# Side-chain swaps in a minibinder against a phage regulatory CII family protein

Target, a phage regulatory CII family protein or one domain of it: MDKLTAAIQEVAEDYGYKRLAAAVGCPYQVLVNQCNPINDRPISLRKFWLMFSITKDMRLLVAFLDEIGAVAVAKGKRDEDASLFDLVVNHQVAAGTVAQVIRQALEDGLITAEEARDIRNAIRAEIDCLTALESELMEMAEPRLAKA

Starting binder, 65 residues: DDDDDDDEAFEEALEAFFEANMEFLELLKDGGPVNPEELLEAFMELQRAFEKIVESFERAEERNQ

A model of the two together, with the target as the first chain:
């Protein structure tokens, strides 16, 4: 079972299969079968994005981007040859981490010193990713502006 | 209760960031040509949404001092 299939199943379980099936507009048993890796029936790309839009669970996006093979920079190492696509993936992984640590801290109703440190570290990592992505996007725009 | 209001602001900031992130990704998902200025503007909106998360966190930290 690959990571994308596992993430789909975990998110559907956490959100609730009945609730998700109603929102997606498909029968409950169809959704359960499509999220079950044993049945080996892949969810269509459009249904996947609909599930992501409904649940807003970043685990789906992180697993999807990981599947398409651009995960080497998730450890925080800079790769000067990184493409725009790799920079977007790094940002999505860091963004998902921010959301996860914040939601975990809010579950116990009080942000402890350890949880605050985790949130600050996640925020810093995302800022680094956004900064790198901004630089790349500005370079993409600058050649047109320089020529004009 | 002020604690509940701060938690709702955190959740709203997370949702706004997620929505801006989805809009940014929609420009990229087709893999076709993208206007670099449109992409940069969507990215700047994403950055502003992320700043709200940081602001909400800083307010929550100040209350826990």
């Amino acid at each position: 079972m690959d990571k994308l299939t596992a993430a789909i199943q975990e998110v559907a379980e956490d959100y609730g299969y009945k609730r998700l099936a109603a929102a997606v507009g498909c029968p409950y048993q169809v959704l359960v079968n499509q999220c079950n890796p044993i049945n080996d029936r892949p969810i269509s790309l459009r249904k996947f994005w609909l599930m992501f839009s409904i649940t807003k669970d970043m685990r789906l996006l992180v697993a999807f981007l990981d599947e398409i093979g651009a995960v080497a920079v998730a450890k925080g190492k800079r790769d000067e040859d990184a493409s725009l696509f790799d920079l977007v993936v790094n940002h999505q992984v860091a963004a998902g981490t921010v959301a996860q640590v914040i939601r975990q801290a809010l579950e116990d109703g009080l942000i402890t010193a350890e949880e605050a440190r985790d949130i600050r570290n996640a925020i810093r990592a995302e800022i680094d990713c956004l900064t790198a992505l901004e630089s790349e996007l500005m370079e993409m725009a600058e050649p047109r502006l320089a020529k004009a | 209760d002020d604690d509940d209001d701060d938690d709702e602001a955190f959740e709203e900031a997370l949702e706004a960031f997620f929505e801006a992130n989805m809009e940014f990704l929609e420009l990229l998902k087709d893999g076709g040509p993208v206007n670099p200025e449109e992409l940069l503007e969507a990215f700047m909106e994403l950055q502003r949404a992320f700043e709200k998360i940081v602001e909400s966190f800083e307010r929550a930290e100040e209350r826990n001092q």

The site is a largely helical, hydrophobic surface between target Leu84 and Ala141, punctuated by polar His91 and Gln92 and charged Arg120 and Glu134. The binder's first helix lies mainly along target Val88 to Leu106, and its second along Ala116 to Ala141. All structures and binding outcomes here are computational estimates, and none has been measured. Each candidate is compared with the parent sequence, the best design up to that point.

## 1. Position 57

Swapping binder phenylalanine 57 to alanine is expected to hurt binding, so the parent sequence stays. The ring, on the second helix, rests against target Ala116, Ile119, Arg120 and Ile123. A methyl group probably cannot cover this patch, and the candidate has no reliably predicted placement.

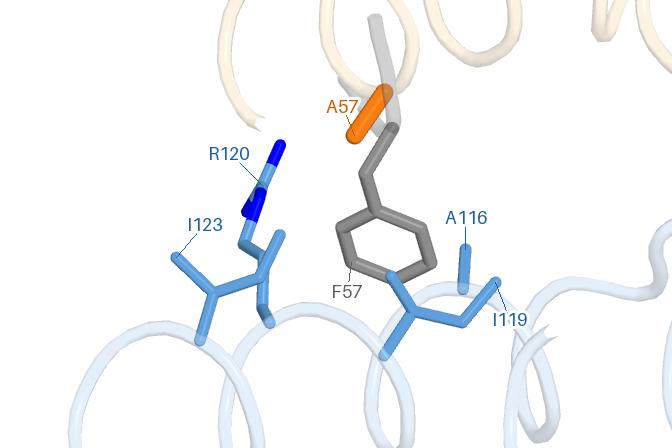
Binder phenylalanine 57 (gray, old) to alanine (orange, new), with target Ala116, Ile119, Arg120 and Ile123 in blue. Each close-up shows one of several predicted models, with close polar atoms joined by dashes; the text counts only contacts that most of the models share.

## 2. Positions 44 and 64

With methionine 44 to arginine and asparagine 64 to glutamine, predicted affinity rises, and both swaps carry forward. Binder Met44 has no lasting partner, whereas Arg44 forms a salt bridge with target Glu134. Binder Asn64 only grazes target Leu110 and Ile111; glutamine, one methylene longer, lies against Ile111 and hydrogen-bonds to its backbone. Either swap, or both, could account for the gain.

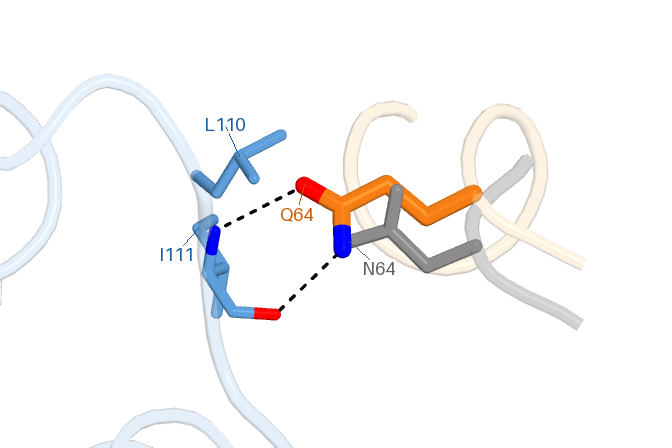
Asparagine 64 to glutamine, beside target Leu110 and Ile111.

## 3. Positions 19 and 50

Changing glutamate 19 to aspartate and phenylalanine 50 to tryptophan gives a large predicted loss, and neither is kept. Binder Glu19 makes no steady contact, but Phe50 sits among target Val98, Ile123, Glu126, Ile127 and Leu130. The larger indole may not fit there, although the new complex is too uncertain to show this.

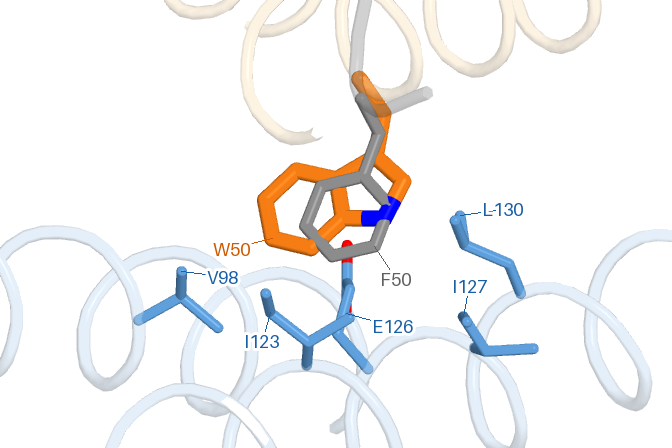
Phenylalanine 50 to tryptophan, among target Val98, Ile123, Ile127 and Leu130.

## 4. Positions 7 and 39

Aspartate 7 to glutamine and leucine 39 to valine are together predicted to boost binding, and they join the parent sequence. Binder Gln7 brushes target Glu107 as well as Leu106, and the shorter Val39 retains target Leu137. Elsewhere, binder Phe10 gains target Ala99 and Arg103, binder Phe57 trades target Ile123 for Ile111, and binder Pro36 loses target Met140. The benefit may come from this resettling, since little changes at the swapped positions.

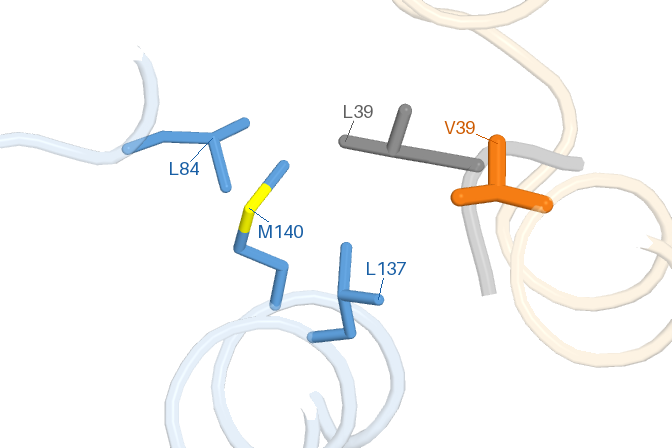
Leucine 39 to valine, with target Leu84, Leu137 and Met140.

## 5. Positions 28 and 40

After leucine 28 to methionine and leucine 40 to asparagine, predicted affinity falls sharply, and the pair is dropped. Binder Leu28 only skims target Val88 and Leu137, while Leu40 nestles against Leu137 and Met138. A polar amide beside these hydrophobic side chains is a plausible cause, but no dependable structure emerges and neither swap is tested alone.

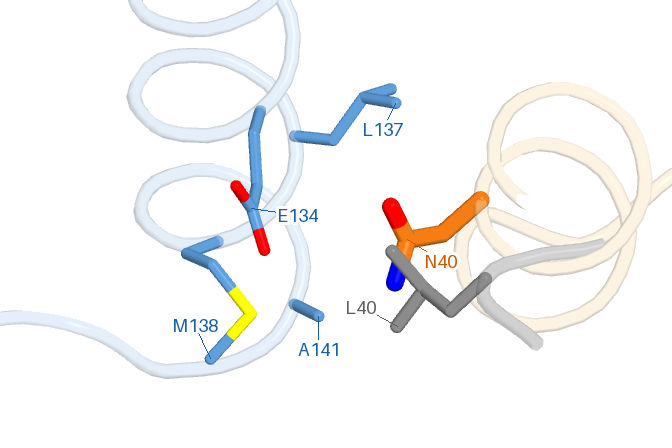
Leucine 40 to asparagine, near target Glu134, Leu137, Met138 and Ala141.

## 6. Positions 25, 44, 46 and 61

This candidate combines leucine 25 to phenylalanine, arginine 44 to glutamate, leucine 46 to aspartate and glutamate 61 to alanine. It is predicted to diminish binding greatly and is set aside, its placement unresolved. In the parent sequence, Arg44 and Glu61 form salt bridges with target Glu134 and Arg120, Leu46 leans on target His91, and Leu25 lightly meets target Trp49, Val88 and Gln92. Losing the charge pairs, setting glutamate against glutamate and burying an aspartate could all contribute.

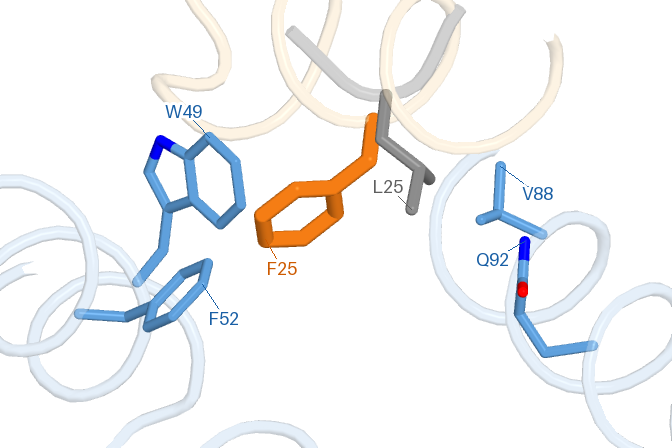
Leucine 25 to phenylalanine, overlaid on the parent sequence's pose, with target Trp49, Phe52, Val88 and Gln92.

## 7. Position 43

Phenylalanine 43 to leucine is expected to help, and it is adopted. The ring contacts target Leu130, Leu133, Glu134 and Leu137, of which leucine keeps Leu133 and Glu134. Meanwhile, binder Phe24 exchanges target Leu137 for Val88, and binder Val34 and Pro36 reach target Met140. A smaller hydrophobic residue may let its neighbours settle more comfortably against the target.

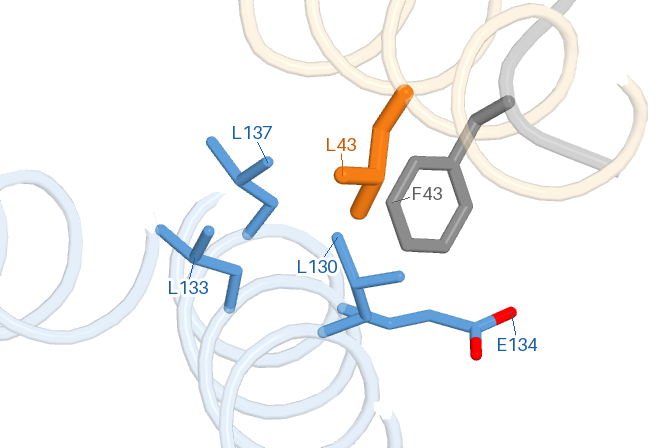
Phenylalanine 43 to leucine, against target Leu130, Leu133, Glu134 and Leu137.

## 8. Position 28

Leucine 28 to tyrosine brings a large predicted loss, leaving the parent sequence unchanged. Leucine hardly reaches target Val88, whereas tyrosine lies against both Leu84 and Val88, and binder Phe57 regains target Ile123. However, binder Val34 and Leu40 lose target Met140 and Glu134, respectively, and binder Gln64 loses a hydrogen bond to the target's Gly109 backbone. These mixed changes do not readily explain so large a drop.

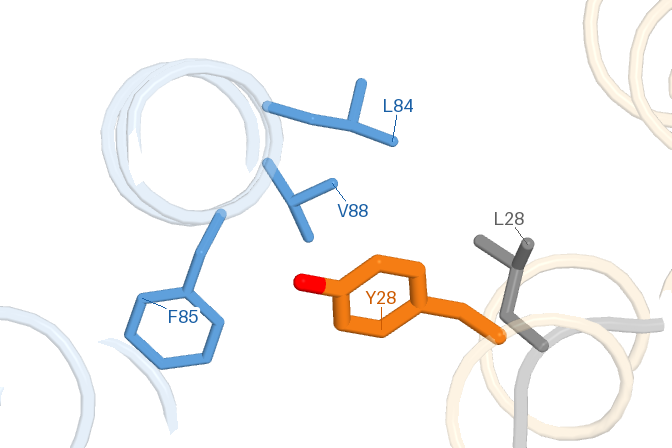
Leucine 28 to tyrosine, beside target Leu84, Phe85 and Val88.

## 9. Positions 50 and 53

Phenylalanine 50 to asparagine with isoleucine 53 to lysine is expected to hurt badly, and both are discarded. The model cannot place this binder with confidence. Asparagine probably leaves the hydrophobic hollow around target Ile123, Ile127 and Leu130 underfilled, while lysine brings a charge to where binder Ile53 grazes target Val98 and Ile102.

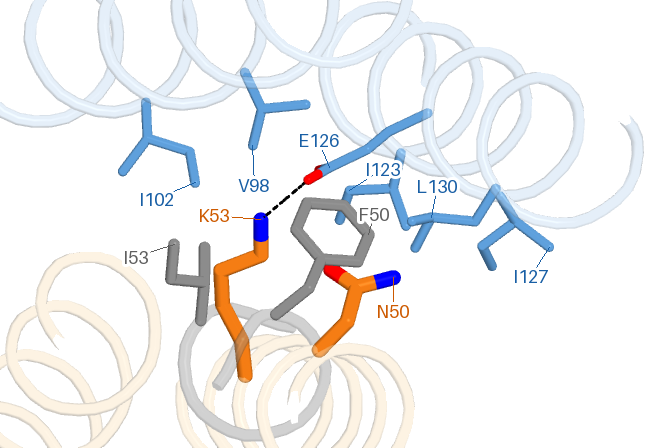
Phenylalanine 50 to asparagine and isoleucine 53 to lysine, with target Val98, Ile102, Ile123, Ile127 and Leu130.

## 10. Positions 17 and 18

Swapping phenylalanine 17 to methionine and phenylalanine 18 to valine leaves predicted affinity about level, so the parent sequence stands. Binder Met17 meets target Ala95 more lightly than the ring does, and Val18 gives up the contact with target Phe52. Neither ring appears essential, at least with these hydrophobic replacements.

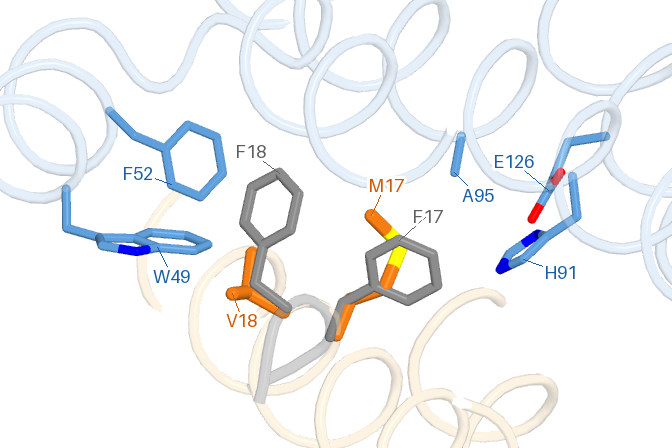
Phenylalanine 17 to methionine and phenylalanine 18 to valine, near target Trp49, Phe52, His91 and Ala95.

## 11. Positions 10 and 50

With phenylalanine 10 to leucine and phenylalanine 50 to tyrosine, predicted affinity falls steeply, and neither swap is retained. Binder Phe10 spans target Ala99, Ile102, Arg103 and Leu106, which leucine may cover less well. Tyrosine adds a hydroxyl that may be costly to bury near target Ile123 and Ile127. The resulting complex is unreliable, and the two effects cannot be separated.

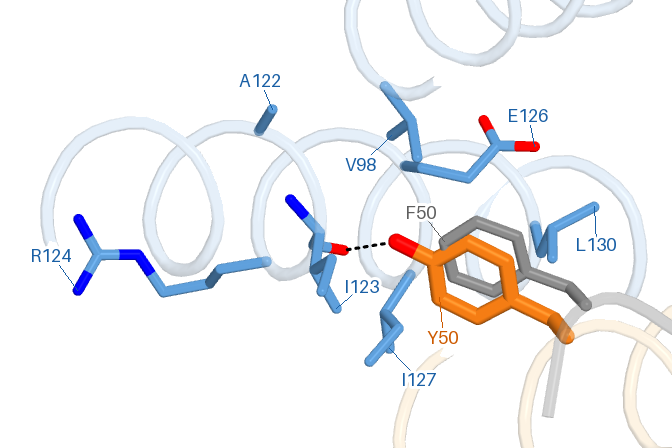
Phenylalanine 50 to tyrosine, among target Val98, Ile123, Glu126, Ile127 and Leu130.

## 12. Position 24

Phenylalanine 24 to tyrosine is predicted to diminish binding severely and is not taken up. The parent ring sits against target Val88 and Leu133, and the candidate has no convincing bound position. The only addition is a hydroxyl, which suggests that this spot resists an extra polar group: neither target side chain can offer it a hydrogen bond.

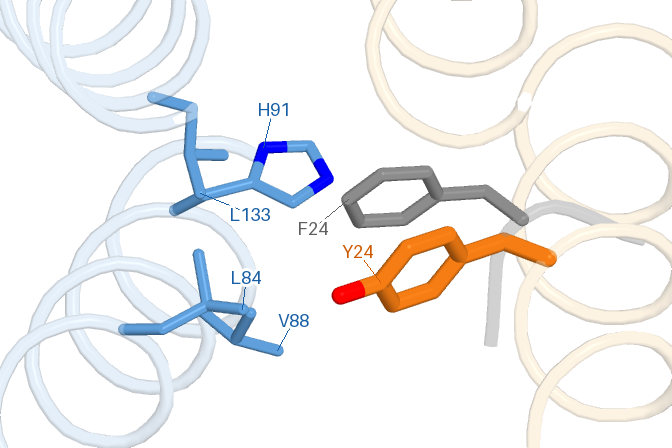
Phenylalanine 24 to tyrosine, overlaid on the parent sequence's pose, with target Leu84, Val88, His91 and Leu133.

## 13. Positions 17 and 18

Phenylalanine 17 to threonine and phenylalanine 18 to tyrosine produce a large predicted loss and are left behind. The parent rings contact target Ala95 and Phe52; the new contacts are uncertain. Since candidate 10 tolerates losing both rings, the trouble may be added polarity, or the poor helix-forming tendency of threonine.

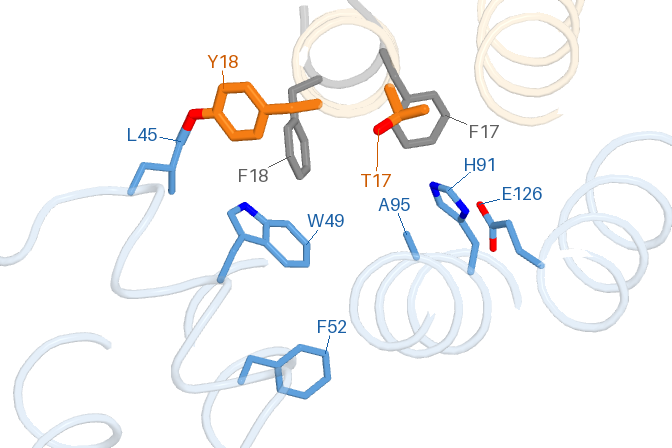
Phenylalanine 17 to threonine and phenylalanine 18 to tyrosine, near target Trp49, Phe52, His91 and Ala95.

## 14. Positions 24, 30, 34 and 46

The swaps are phenylalanine 24 to asparagine, aspartate 30 to asparagine, valine 34 to glutamine and leucine 46 to valine. Together they are expected to hurt greatly, and none is kept. The binder shifts: Asn24 loses target Val88 and Leu133, loop residue Gln34 loses target Met140, and Val46 only skims target His91 and Leu130. Position 30 has no stable contact either way, so lost hydrophobic packing is the likelier explanation.

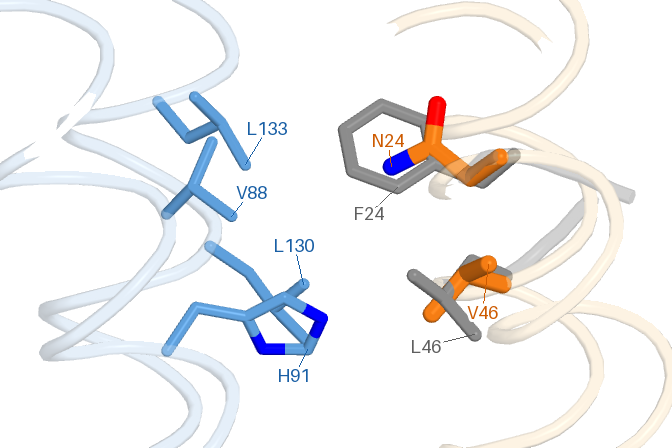
Leucine 46 to valine and phenylalanine 24 to asparagine, with target Val88, His91, Leu130 and Leu133.

## 15. Positions 18, 28, 29 and 33

Phenylalanine 18 to glutamate, leucine 28 to tyrosine, lysine 29 to leucine and proline 33 to alanine yield a predicted gain, and all enter the parent sequence. Binder Tyr28 again lies against target Leu84 and Val88, while Glu18 lets go of target Phe52. Binder Ala33 brushes target Met140 as Val34 loses it, and position 29 still has no steady partner. Because the same tyrosine alone gives a large predicted loss in candidate 8, the accompanying swaps evidently matter, though the contacts do not show how.

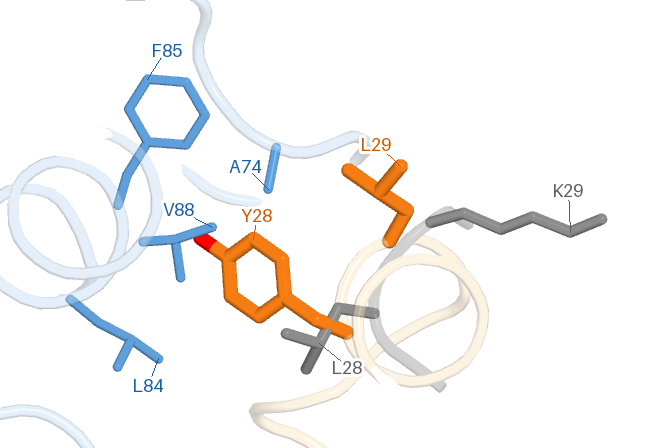
Leucine 28 to tyrosine and lysine 29 to leucine, with target Ala74, Leu84, Phe85 and Val88.

## 16. Position 47

Glutamine 47 to methionine makes little predicted difference, and glutamine stays. Binder Gln47 rests on target Leu130 and hydrogen-bonds to Glu134, whereas methionine lies against both. The added packing may offset the lost hydrogen bond.

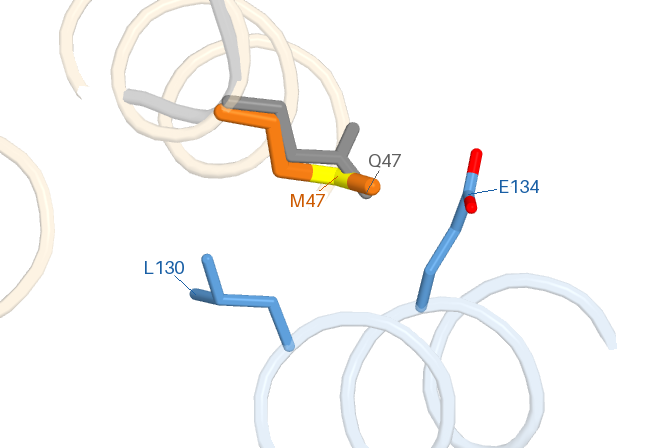
Glutamine 47 to methionine, beside target Leu130 and Glu134.

## The resulting design

Candidate 15 is the best overall, with a confidently modelled interface and a large predicted gain over the start. It carries Gln7, Glu18, Tyr28, Leu29, Ala33, Val39, Leu43, Arg44 and Gln64.

Final binder: DDDDDDQEAFEEALEAFEEANMEFLELYLDGGAVNPEEVLEALRELQRAFEKIVESFERAEERQQ

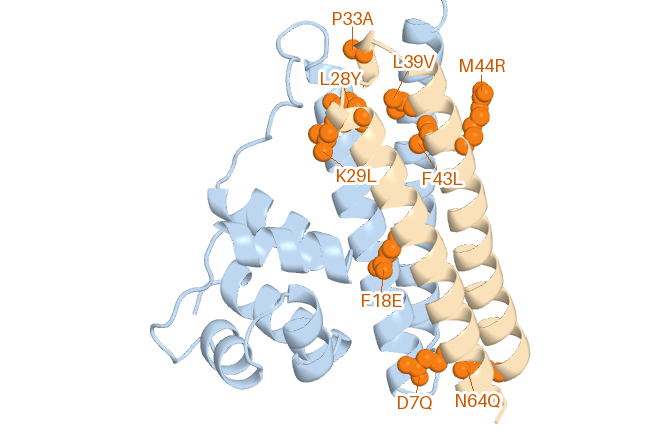
The final complex, with the target pale blue, the binder pale orange and side chains that differ from the start as orange spheres.

## What this target wants from a binder

The predictions favor a closely fitted hydrophobic face. Single swaps support binder Phe24 against target Val88 and Leu133, and binder Phe57 against the patch around target Ala116 and Ile119. Combined swaps suggest keeping binder Phe50 and, less directly, Phe10, Leu40 and Leu46. Bigger is not always better: leucine is favored over phenylalanine at binder position 43, and valine suffices at 39.

Around this core, the favored design pairs binder Arg44, Glu61 and Glu11 with target Glu134, Arg120 and Arg103, respectively. Binder Asn21 hydrogen-bonds to target His91 and Gln92, and binder Gln64 to the target's Ile111 backbone. Binder positions 18 and 47 allow some variety, position 17 accepts methionine alongside Val18, and Tyr28 is favored only with its accompanying swaps.

The predictions argue against a polar group at binder position 24 and against cutting Phe57 back to alanine. With less certainty, they also disfavor polar residues at 40 and 46, a larger or more polar residue at 50, and disruption of the salt bridges at 44 and 61.